# Designing a nanobody against a Gemmatimonas SRPBCC domain-containing protein

Target, an SRPBCC domain-containing protein from Gemmatimonas: MELSRIVHAPASAVFRMVNDPTKRDWAPERLYRITSALPPRFARLAFPDGSQAAIAIVRQGNTRTAVSVEHTMLPESVDADVLRRRWNDALAALSEALDSDWG

Starting nanobody (numbered sequentially, not by an antibody scheme): QVQLQESGGGLVQAGGSLRLSCAASGSLSSDAVTGWYRQAPGKQREFVAISNSEKSDYAGSVKGRFTISRDNAKNTVYLQMNSLEPEDTAVYYCNVIDEDRQYWGQGTQVTVSA

The two are predicted to dock like this:
């Protein structure tokens, strides 16, 4: 499953929301472990169902960031289209939380 | 605008080694994030390796066998692949995250025969 969205916040703010264990209400599944973190541009997440997400955080301006998600190793019980919609809602929630802080 | 071109793929016997190269057409910053992904036929693309100037990380299936590196003077990213196994057979893609852009190469085929 692959998805990209623009988030109206700095790249460092996006990375902090992904990395901070107390700020994960935006996520489609809040119970994840960070397996790789290369601030502020990249994080790799492991989920309880054995799936993994690679998150690219691409600065496009001081308050504009492109966030790309590639979620792989999906169990057969997971519908990729449903997961894509859940990620779409998650990135919208992340953008909304950060928009209120930055402008 | 940066373009990425992979090379160094080919056919190799199990236990062999290959070194993949990814040449960038323009300068990459010193803090660029560089990486490798692979896709076998009928499978989803999967993470292989990622690196910046301070640290590197690898998929568990390749740890200890593969090494990512970079030559800044040549604007080139490398993947040294040792102890290759048939399950390493895939198209390998270079990835760079730098400044305001993310770049992907076109891929190079690696085939590992038993």
């Amino acid at each position: 499953m692959e998805l990209s969205r623009i988030v109206h916040a700095p790249a460092s703010a996006v990375f902090r929301m992904v990395n901070d264990p107390t700020k994960r209400d935006w996520a489609p599944e809040r119970l994840y472990r960070i397996t790789s973190a290369l601030p502020p541009r990249f994080a790799r997440l492991a989920f309880p169902d054995g799936s993994q997400a690679a998150i690219a955080i691409v600065r496009q301006g001081n308050t504009r960031t492109a966030v790309s998600v590639e979620h792989t190793m999906l169990p057969e019980s997971v519908d990729a289209d449903v997961l894509r919609r859940r990620w779409n809602d998650a990135l919208a929630a992340l953008s909304e939380a950060l928009d209120s802080d930055w402008g | 605008q940066v373009q990425l071109q992979e090379s160094g793929g080919g056919l190799v016997q199990a236990g062999g080694s290959l070194r993949l190269s990814c040449a960038a057409s323009g300068s990459l910053s010193s803090d660029a994030v560089t990486g490798w992904y692979r896709q076998a036929p009928g499978k989803q693309r999967e993470f292989v390796a990622i690196s910046n100037s301070e640290k590197s990380d690898y998929a568990g299936s390749v740890k200890g066998r593969f090494t990512i590196s970079r030559d800044n003077a040549k604007n080139t990213v490398y993947l040294q692949m040792n102890s290759l196994e048939p399950e390493d057979t895939a198209v390998y893609y270079c990835n760079v995250i730098d400044e305001d852009r993310q770049y992907w190469g076109q891929g190079t085929q690696v085939t590992v025969s038993a």

All structures and binding effects described here were computed, and none was measured.

Round 1. D57Q/D100Y replaced acidic residues in the nanobody's CDR2 and CDR3. Neither had known contacts, because the starting design could not be placed reliably on the target. The variant was less likely to bind, by the model. Its position was also uncertain, leaving no structural explanation.

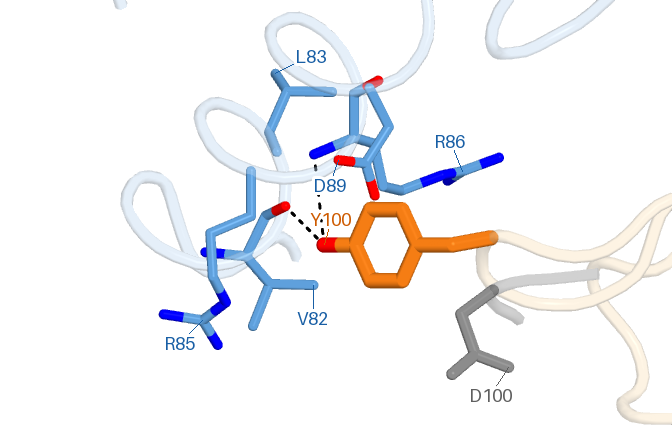
D100Y near target R85, R86 and D89, with the old binder overlaid on the new pose; in close-ups the old side chain is gray, the new one orange and target residues blue. In every panel, a dashed line is a polar contact in that particular model; the discussion ignores those that don't recur across predictions.

Round 2. N52E/D98L/R101K changed one CDR2 and two CDR3 residues of the starting design, again without established contacts. Computed binding went down. No dependable pose emerged, and the three effects could not be separated.

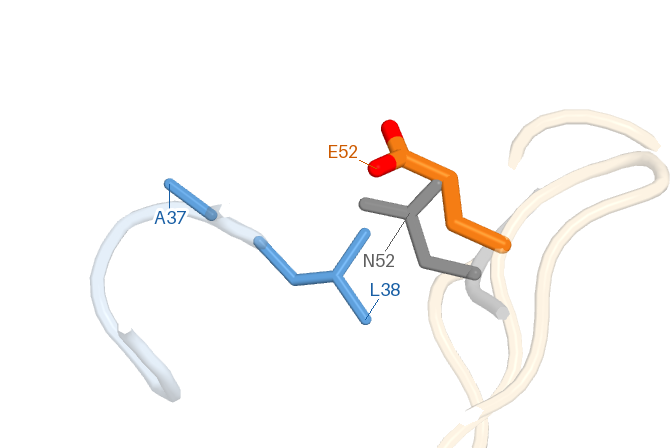
N52E beside target A37 and L38.

Round 3. D98A trimmed a CDR3 aspartate, whose partners were unknown, to alanine. This design scored above the start and became the current lead. It settled into a defined pose, with the A98 backbone hydrogen-bonded to target R41. That bond needs no particular side chain, so the benefit may have come from removing an awkwardly placed charge.

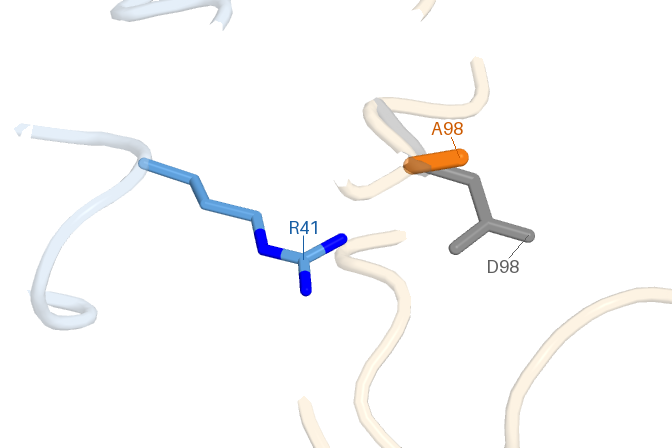
D98A beside target R41.

Round 4. V33A/R101G shortened two side chains. V33 in CDR1 had rested against target L38 and R41, while R101 in CDR3 had only grazed target V58. The modelled interface improved, and both changes were kept. A33 still met R41, and G101 lay lightly against V58 and R59. The binder's D31 gained a backbone hydrogen bond to R41, although its E99 lost one with R59. Removing a positive charge near target arginines may have helped, but neither change was tested alone.

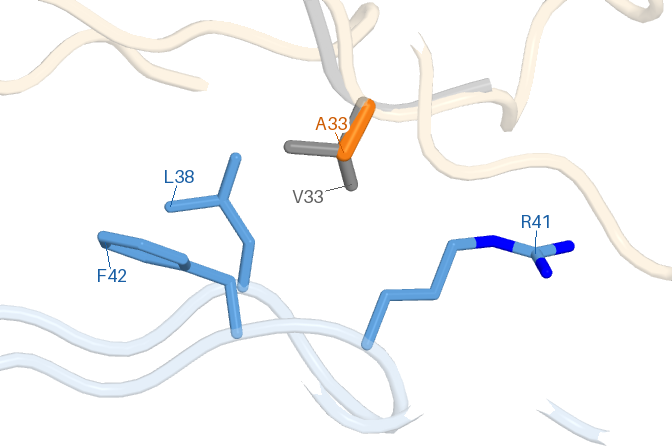
V33A with target L38, R41 and F42.

Round 5. I97Y put an aromatic ring in place of a CDR3 isoleucine that packed against target R41, F42 and A56. The variant was far less likely to bind, by the model, and was discarded. It could no longer be placed reliably. A compact hydrophobic side chain suited this patch of strand surface, which probably had no room for tyrosine.

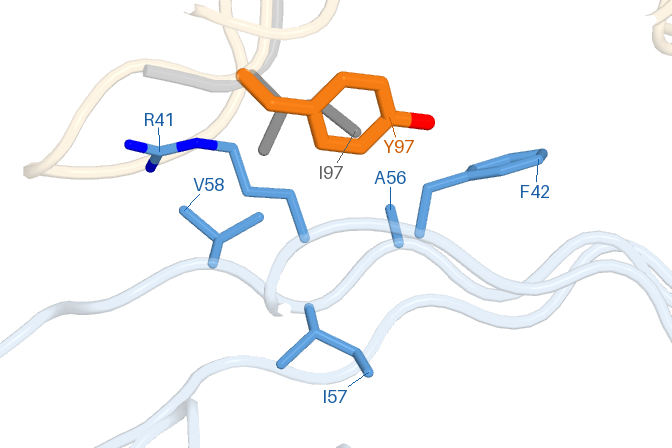
I97Y overlaid on the earlier pose, with target R41, F42 and A56.

Round 6. D31G removed the side chain of a CDR1 residue that held target R41 through both a salt bridge and a backbone hydrogen bond. Predicted binding was weaker than for the current lead. Glycine kept the backbone bond but lost the salt bridge, and the binder's A33 no longer packed on R41. The negative charge therefore appeared useful.

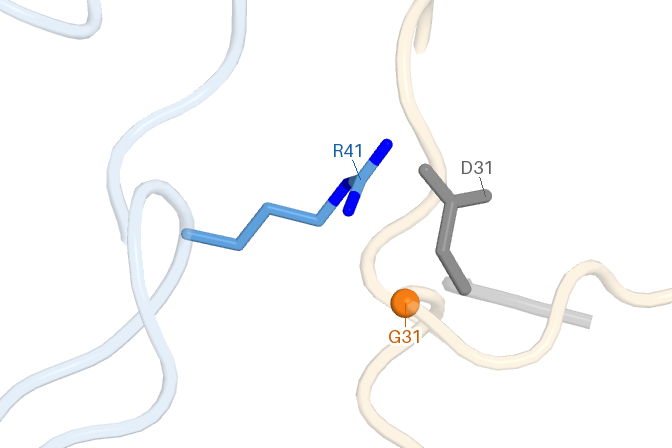
D31G beside target R41.

Round 7. E99D shortened a CDR3 acid that made only glancing contact with target R41 and R59. Computed binding stayed about level, and the current lead stood. Aspartate touched both arginines just as lightly, so length seemed to matter little in this setting.

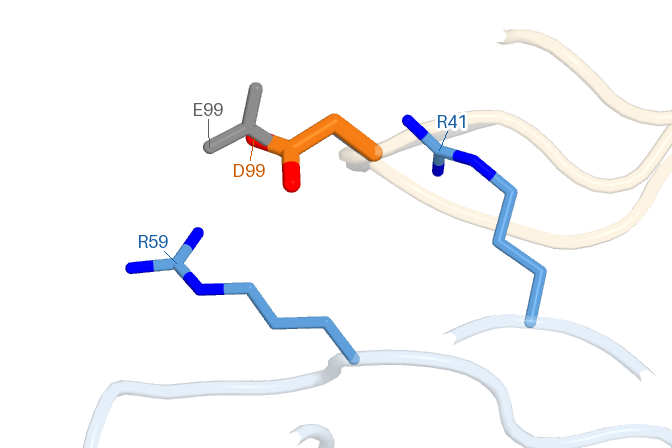
E99D with target R41 and R59.

Round 8. S53D added a charge at a CDR2 position with no consistent target contact. The variant scored about the same as the current lead and was not adopted. D53 found no partner either, which probably explained the tolerance. Packing of the binder's A33 on target R41 and K55 on target L38 lapsed without evident cost.

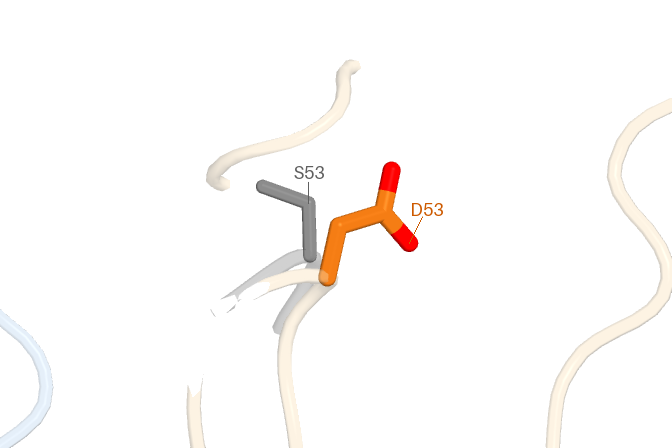
S53D, with no target residue near enough to draw.

Round 9. G101Y placed a large ring where the CDR3 glycine had brushed target V58 and R59. Computed binding went down. Tyrosine merely skimmed V58, and the binder's K55 lost its packing on target L38. Yet the binder's E99 gained a backbone hydrogen bond with R59, and its D100 a salt bridge to the same arginine, so the contacts did not readily explain the decline.

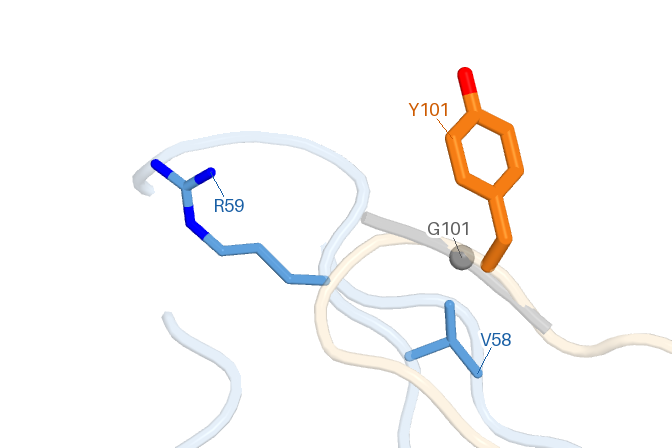
G101Y with target V58 and R59.

Round 10. A32I/A33T/G101Q enlarged three small residues. In CDR1, A32 had grazed target R41 and A33 had packed against it, while G101 had lain near target V58 and R59. The modelled interface deteriorated sharply. The nanobody shifted, leaving I32 and Q101 without steady partners, although T33 still met R41. The binder's D31 lost both bonds to R41, and its framework E46 came close to the like-charged target E2. New framework contacts with target V58 and S4 did not compensate. Added bulk may have displaced the loops, but no single change could be blamed.

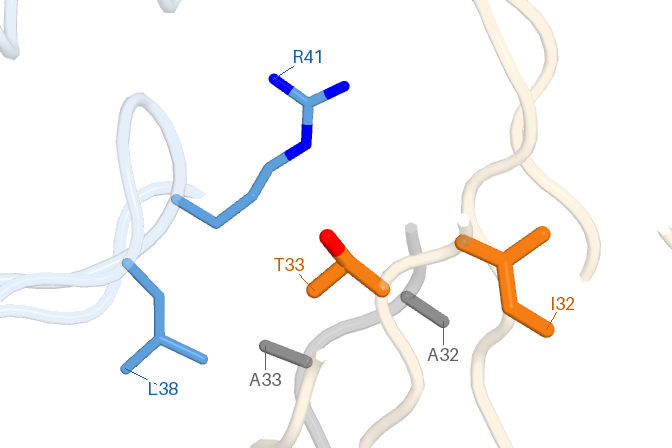
A32I/A33T with target L38 and R41.

Round 11. D57N neutralized a CDR2 aspartate that packed against target S36, hydrogen-bonded to it and formed a salt bridge with target R44. The variant was predicted to bind much more weakly. Asparagine kept only the S36 packing, and the binder's A33, Q44 and N52 also lost packing contacts. Since the two side chains are nearly the same size, the likely cause was giving up the polar bonds with nothing in exchange.

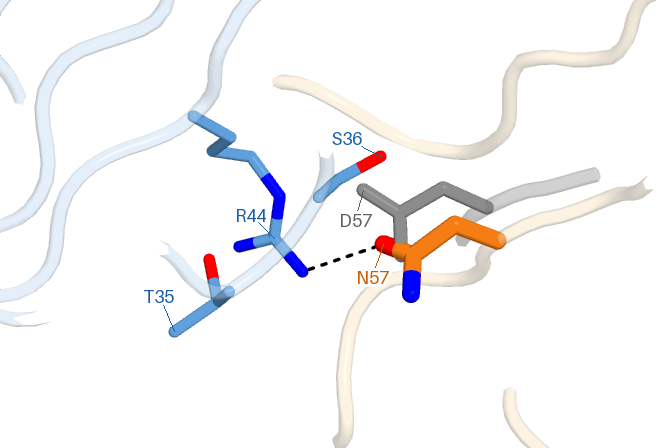
D57N with target T35, S36 and R44.

Round 12. A32W greatly enlarged the CDR1 alanine that lay at the edge of target R41. Computed binding hardly moved, and the current lead was retained. Tryptophan made equally little contact, though the binder's A33 lost its packing on R41. The ring probably pointed away from the interface, suggesting that size at position 32 alone did not explain round 10.

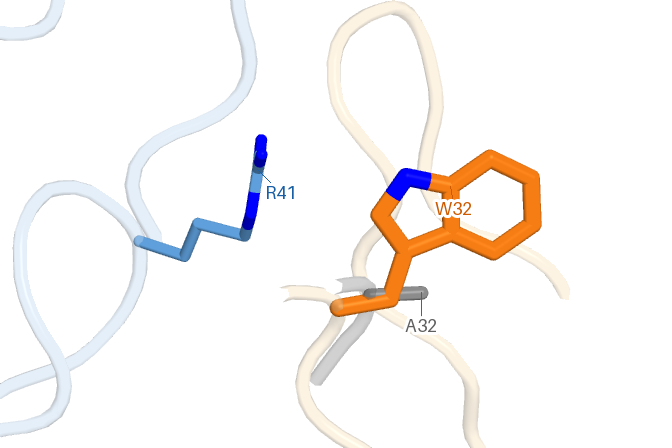
A32W beside target R41.

Round 13. S51N/D57V/G101P altered two CDR2 residues and one in CDR3. S51 had lightly touched target L38, D57 had bonded to target S36 and R44, and G101 had skirted target V58 and R59. The design scored far below the current lead and had no reliable pose. Losing the D57 bonds may have sufficed, as in round 11, although proline could also have distorted CDR3.

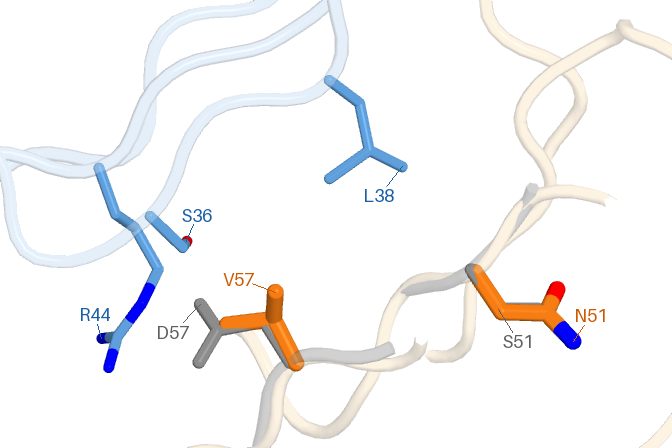
S51N/D57V overlaid on the earlier pose, with target S36, L38 and R44.

Round 14. D57Y exchanged the same aspartate, with its bonds to target S36 and R44, for an aromatic residue. This variant was predicted to bind more tightly and became the current lead. Tyrosine lay along target S36, A37 and L38 and hydrogen-bonded to the A37 backbone. Elsewhere, the binder's A33 lost its packing on target R41, and its Q44 traded contacts with target M1 and T72 for a hydrogen bond to the M73 backbone. The R44 salt bridge was thus dispensable, apparently because tyrosine supplied broad packing and a new bond that asparagine had not.

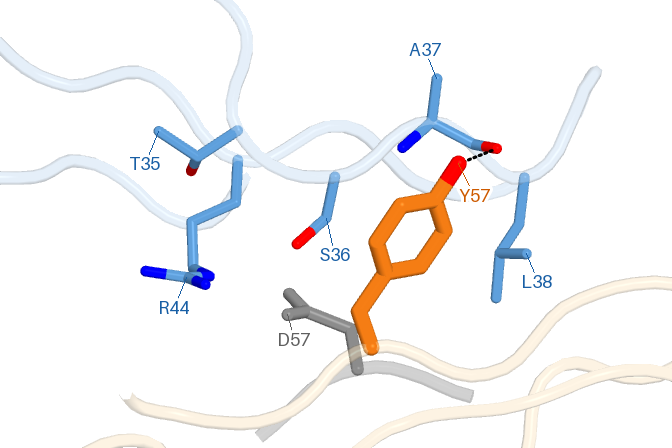
D57Y with target S36, A37, L38 and R44.

Round 15. S53D/E99D/D100Y combined one CDR2 change with two in CDR3. S53 had no steady partner, and D100 only brushed target V58 and R59. In the current lead, E99 engaged R59 through packing, a salt bridge and a backbone hydrogen bond. Computed binding went up, and all three changes were carried forward. D53 remained free, while D99 formed salt bridges to both target R41 and R59. Y100 took over the backbone bond with R59, added another hydrogen bond to it and packed on target Q60. The binder's A33 regained R41 as A98 lost its bond there. The CDR3 pair was the plausible source of the gain, though this round did not isolate it.

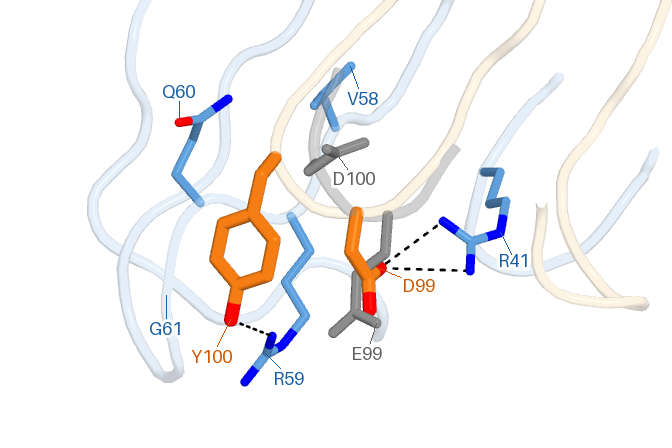
E99D/D100Y with target R41, R59 and Q60.

Round 16. Y57S/A98G/Y100D made three side chains smaller. Y57 had covered target S36 to L38, A98 had just reached target R41 and V58, and Y100 had held target R59 and Q60. The variant was much less likely to bind, by the model. S57 made only a hydrogen bond to S36, and D100 scarcely reached V58 and R59. A G98 backbone bond to R41 and new contacts from the binder's K55 and I97 did not make up the difference. Losing both rings was the likeliest cause, although glycine may also have loosened CDR3.

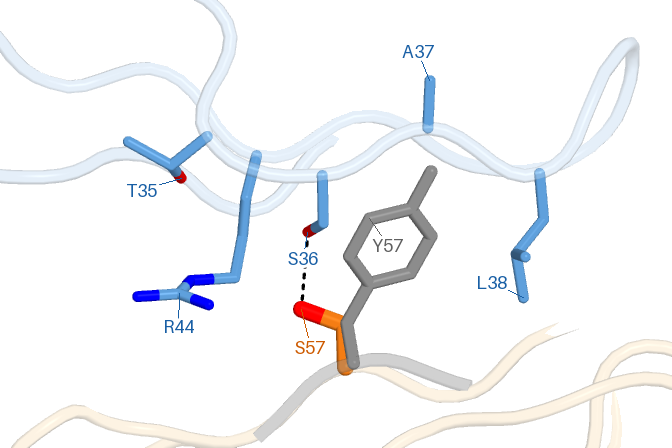
Y57S with target S36, A37 and L38.

Round 17. D99E lengthened the CDR3 acid that bridged target R41 and R59. The modelled interface deteriorated, and the change was dropped. Glutamate packed on both arginines but formed a salt bridge only with R59. It gained a backbone bond with R59 while the binder's Y100 lost its own, and the binder's D31 backbone bond and A33 packing with R41 disappeared. The shorter acid seemed to fit better alongside Y57 and Y100, although length had made little difference in round 7.

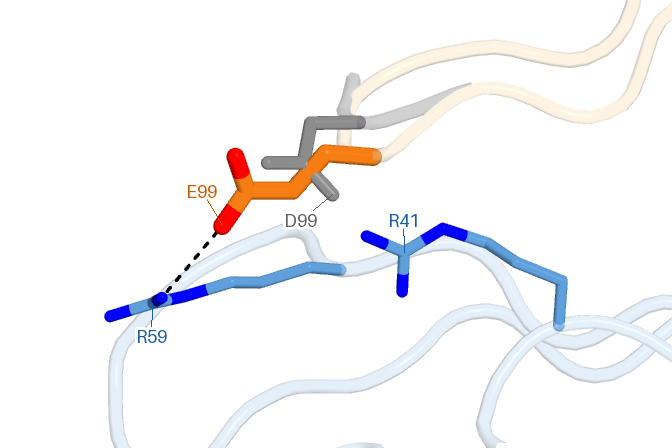
D99E with target R41 and R59.

The best design came from round 15 and carried V33A/S53D/D57Y/D98A/E99D/D100Y/R101G. It had a confidently modelled interface and was predicted to bind far more tightly than the start.

Final nanobody: QVQLQESGGGLVQAGGSLRLSCAASGSLSSDAATGWYRQAPGKQREFVAISNDEKSYYAGSVKGRFTISRDNAKNTVYLQMNSLEPEDTAVYYCNVIADYGQYWGQGTQVTVSA

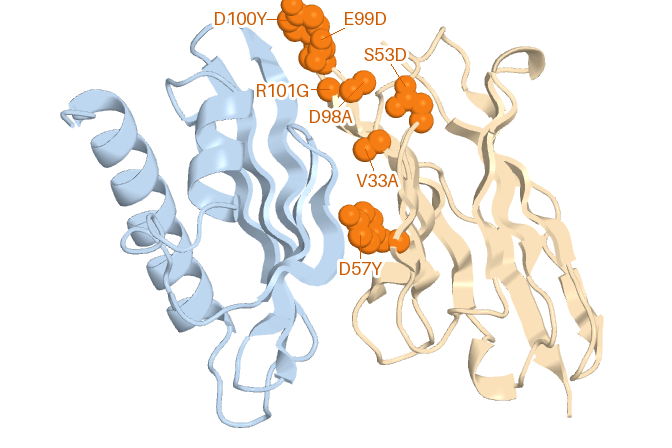
The final complex, with the target pale blue, the binder pale orange and side chains that differ from the start as orange spheres.

The predictions favored a binder that covered the target's strand surface with both acidic and hydrophobic side chains. Aspartates at binder positions 31 and 99 paired with target R41, and D99 also reached R59. A compact hydrophobic residue at 97 met target F42 and A56, while the binder's I50 packed on F42 and L38, and its N52 on L38. Tyrosine suited position 57, along target S36 to L38. It also fitted at 100, against target R59 and Q60, though that change was never tested alone. In the framework, R45 paired with target E2 and E70, and F47 rested on target R44, but neither was varied.

The model also favored alanine over aspartate at binder position 98, and the best design kept small residues at 33 and 101. Positions 32 and 53 tolerated the single changes tried but offered no gain. The predictions argued against tyrosine at 97 or 101, removing the acid at 31, lengthening it at 99 in the final setting, and surrendering the polar bonds at 57 without new contacts to replace them.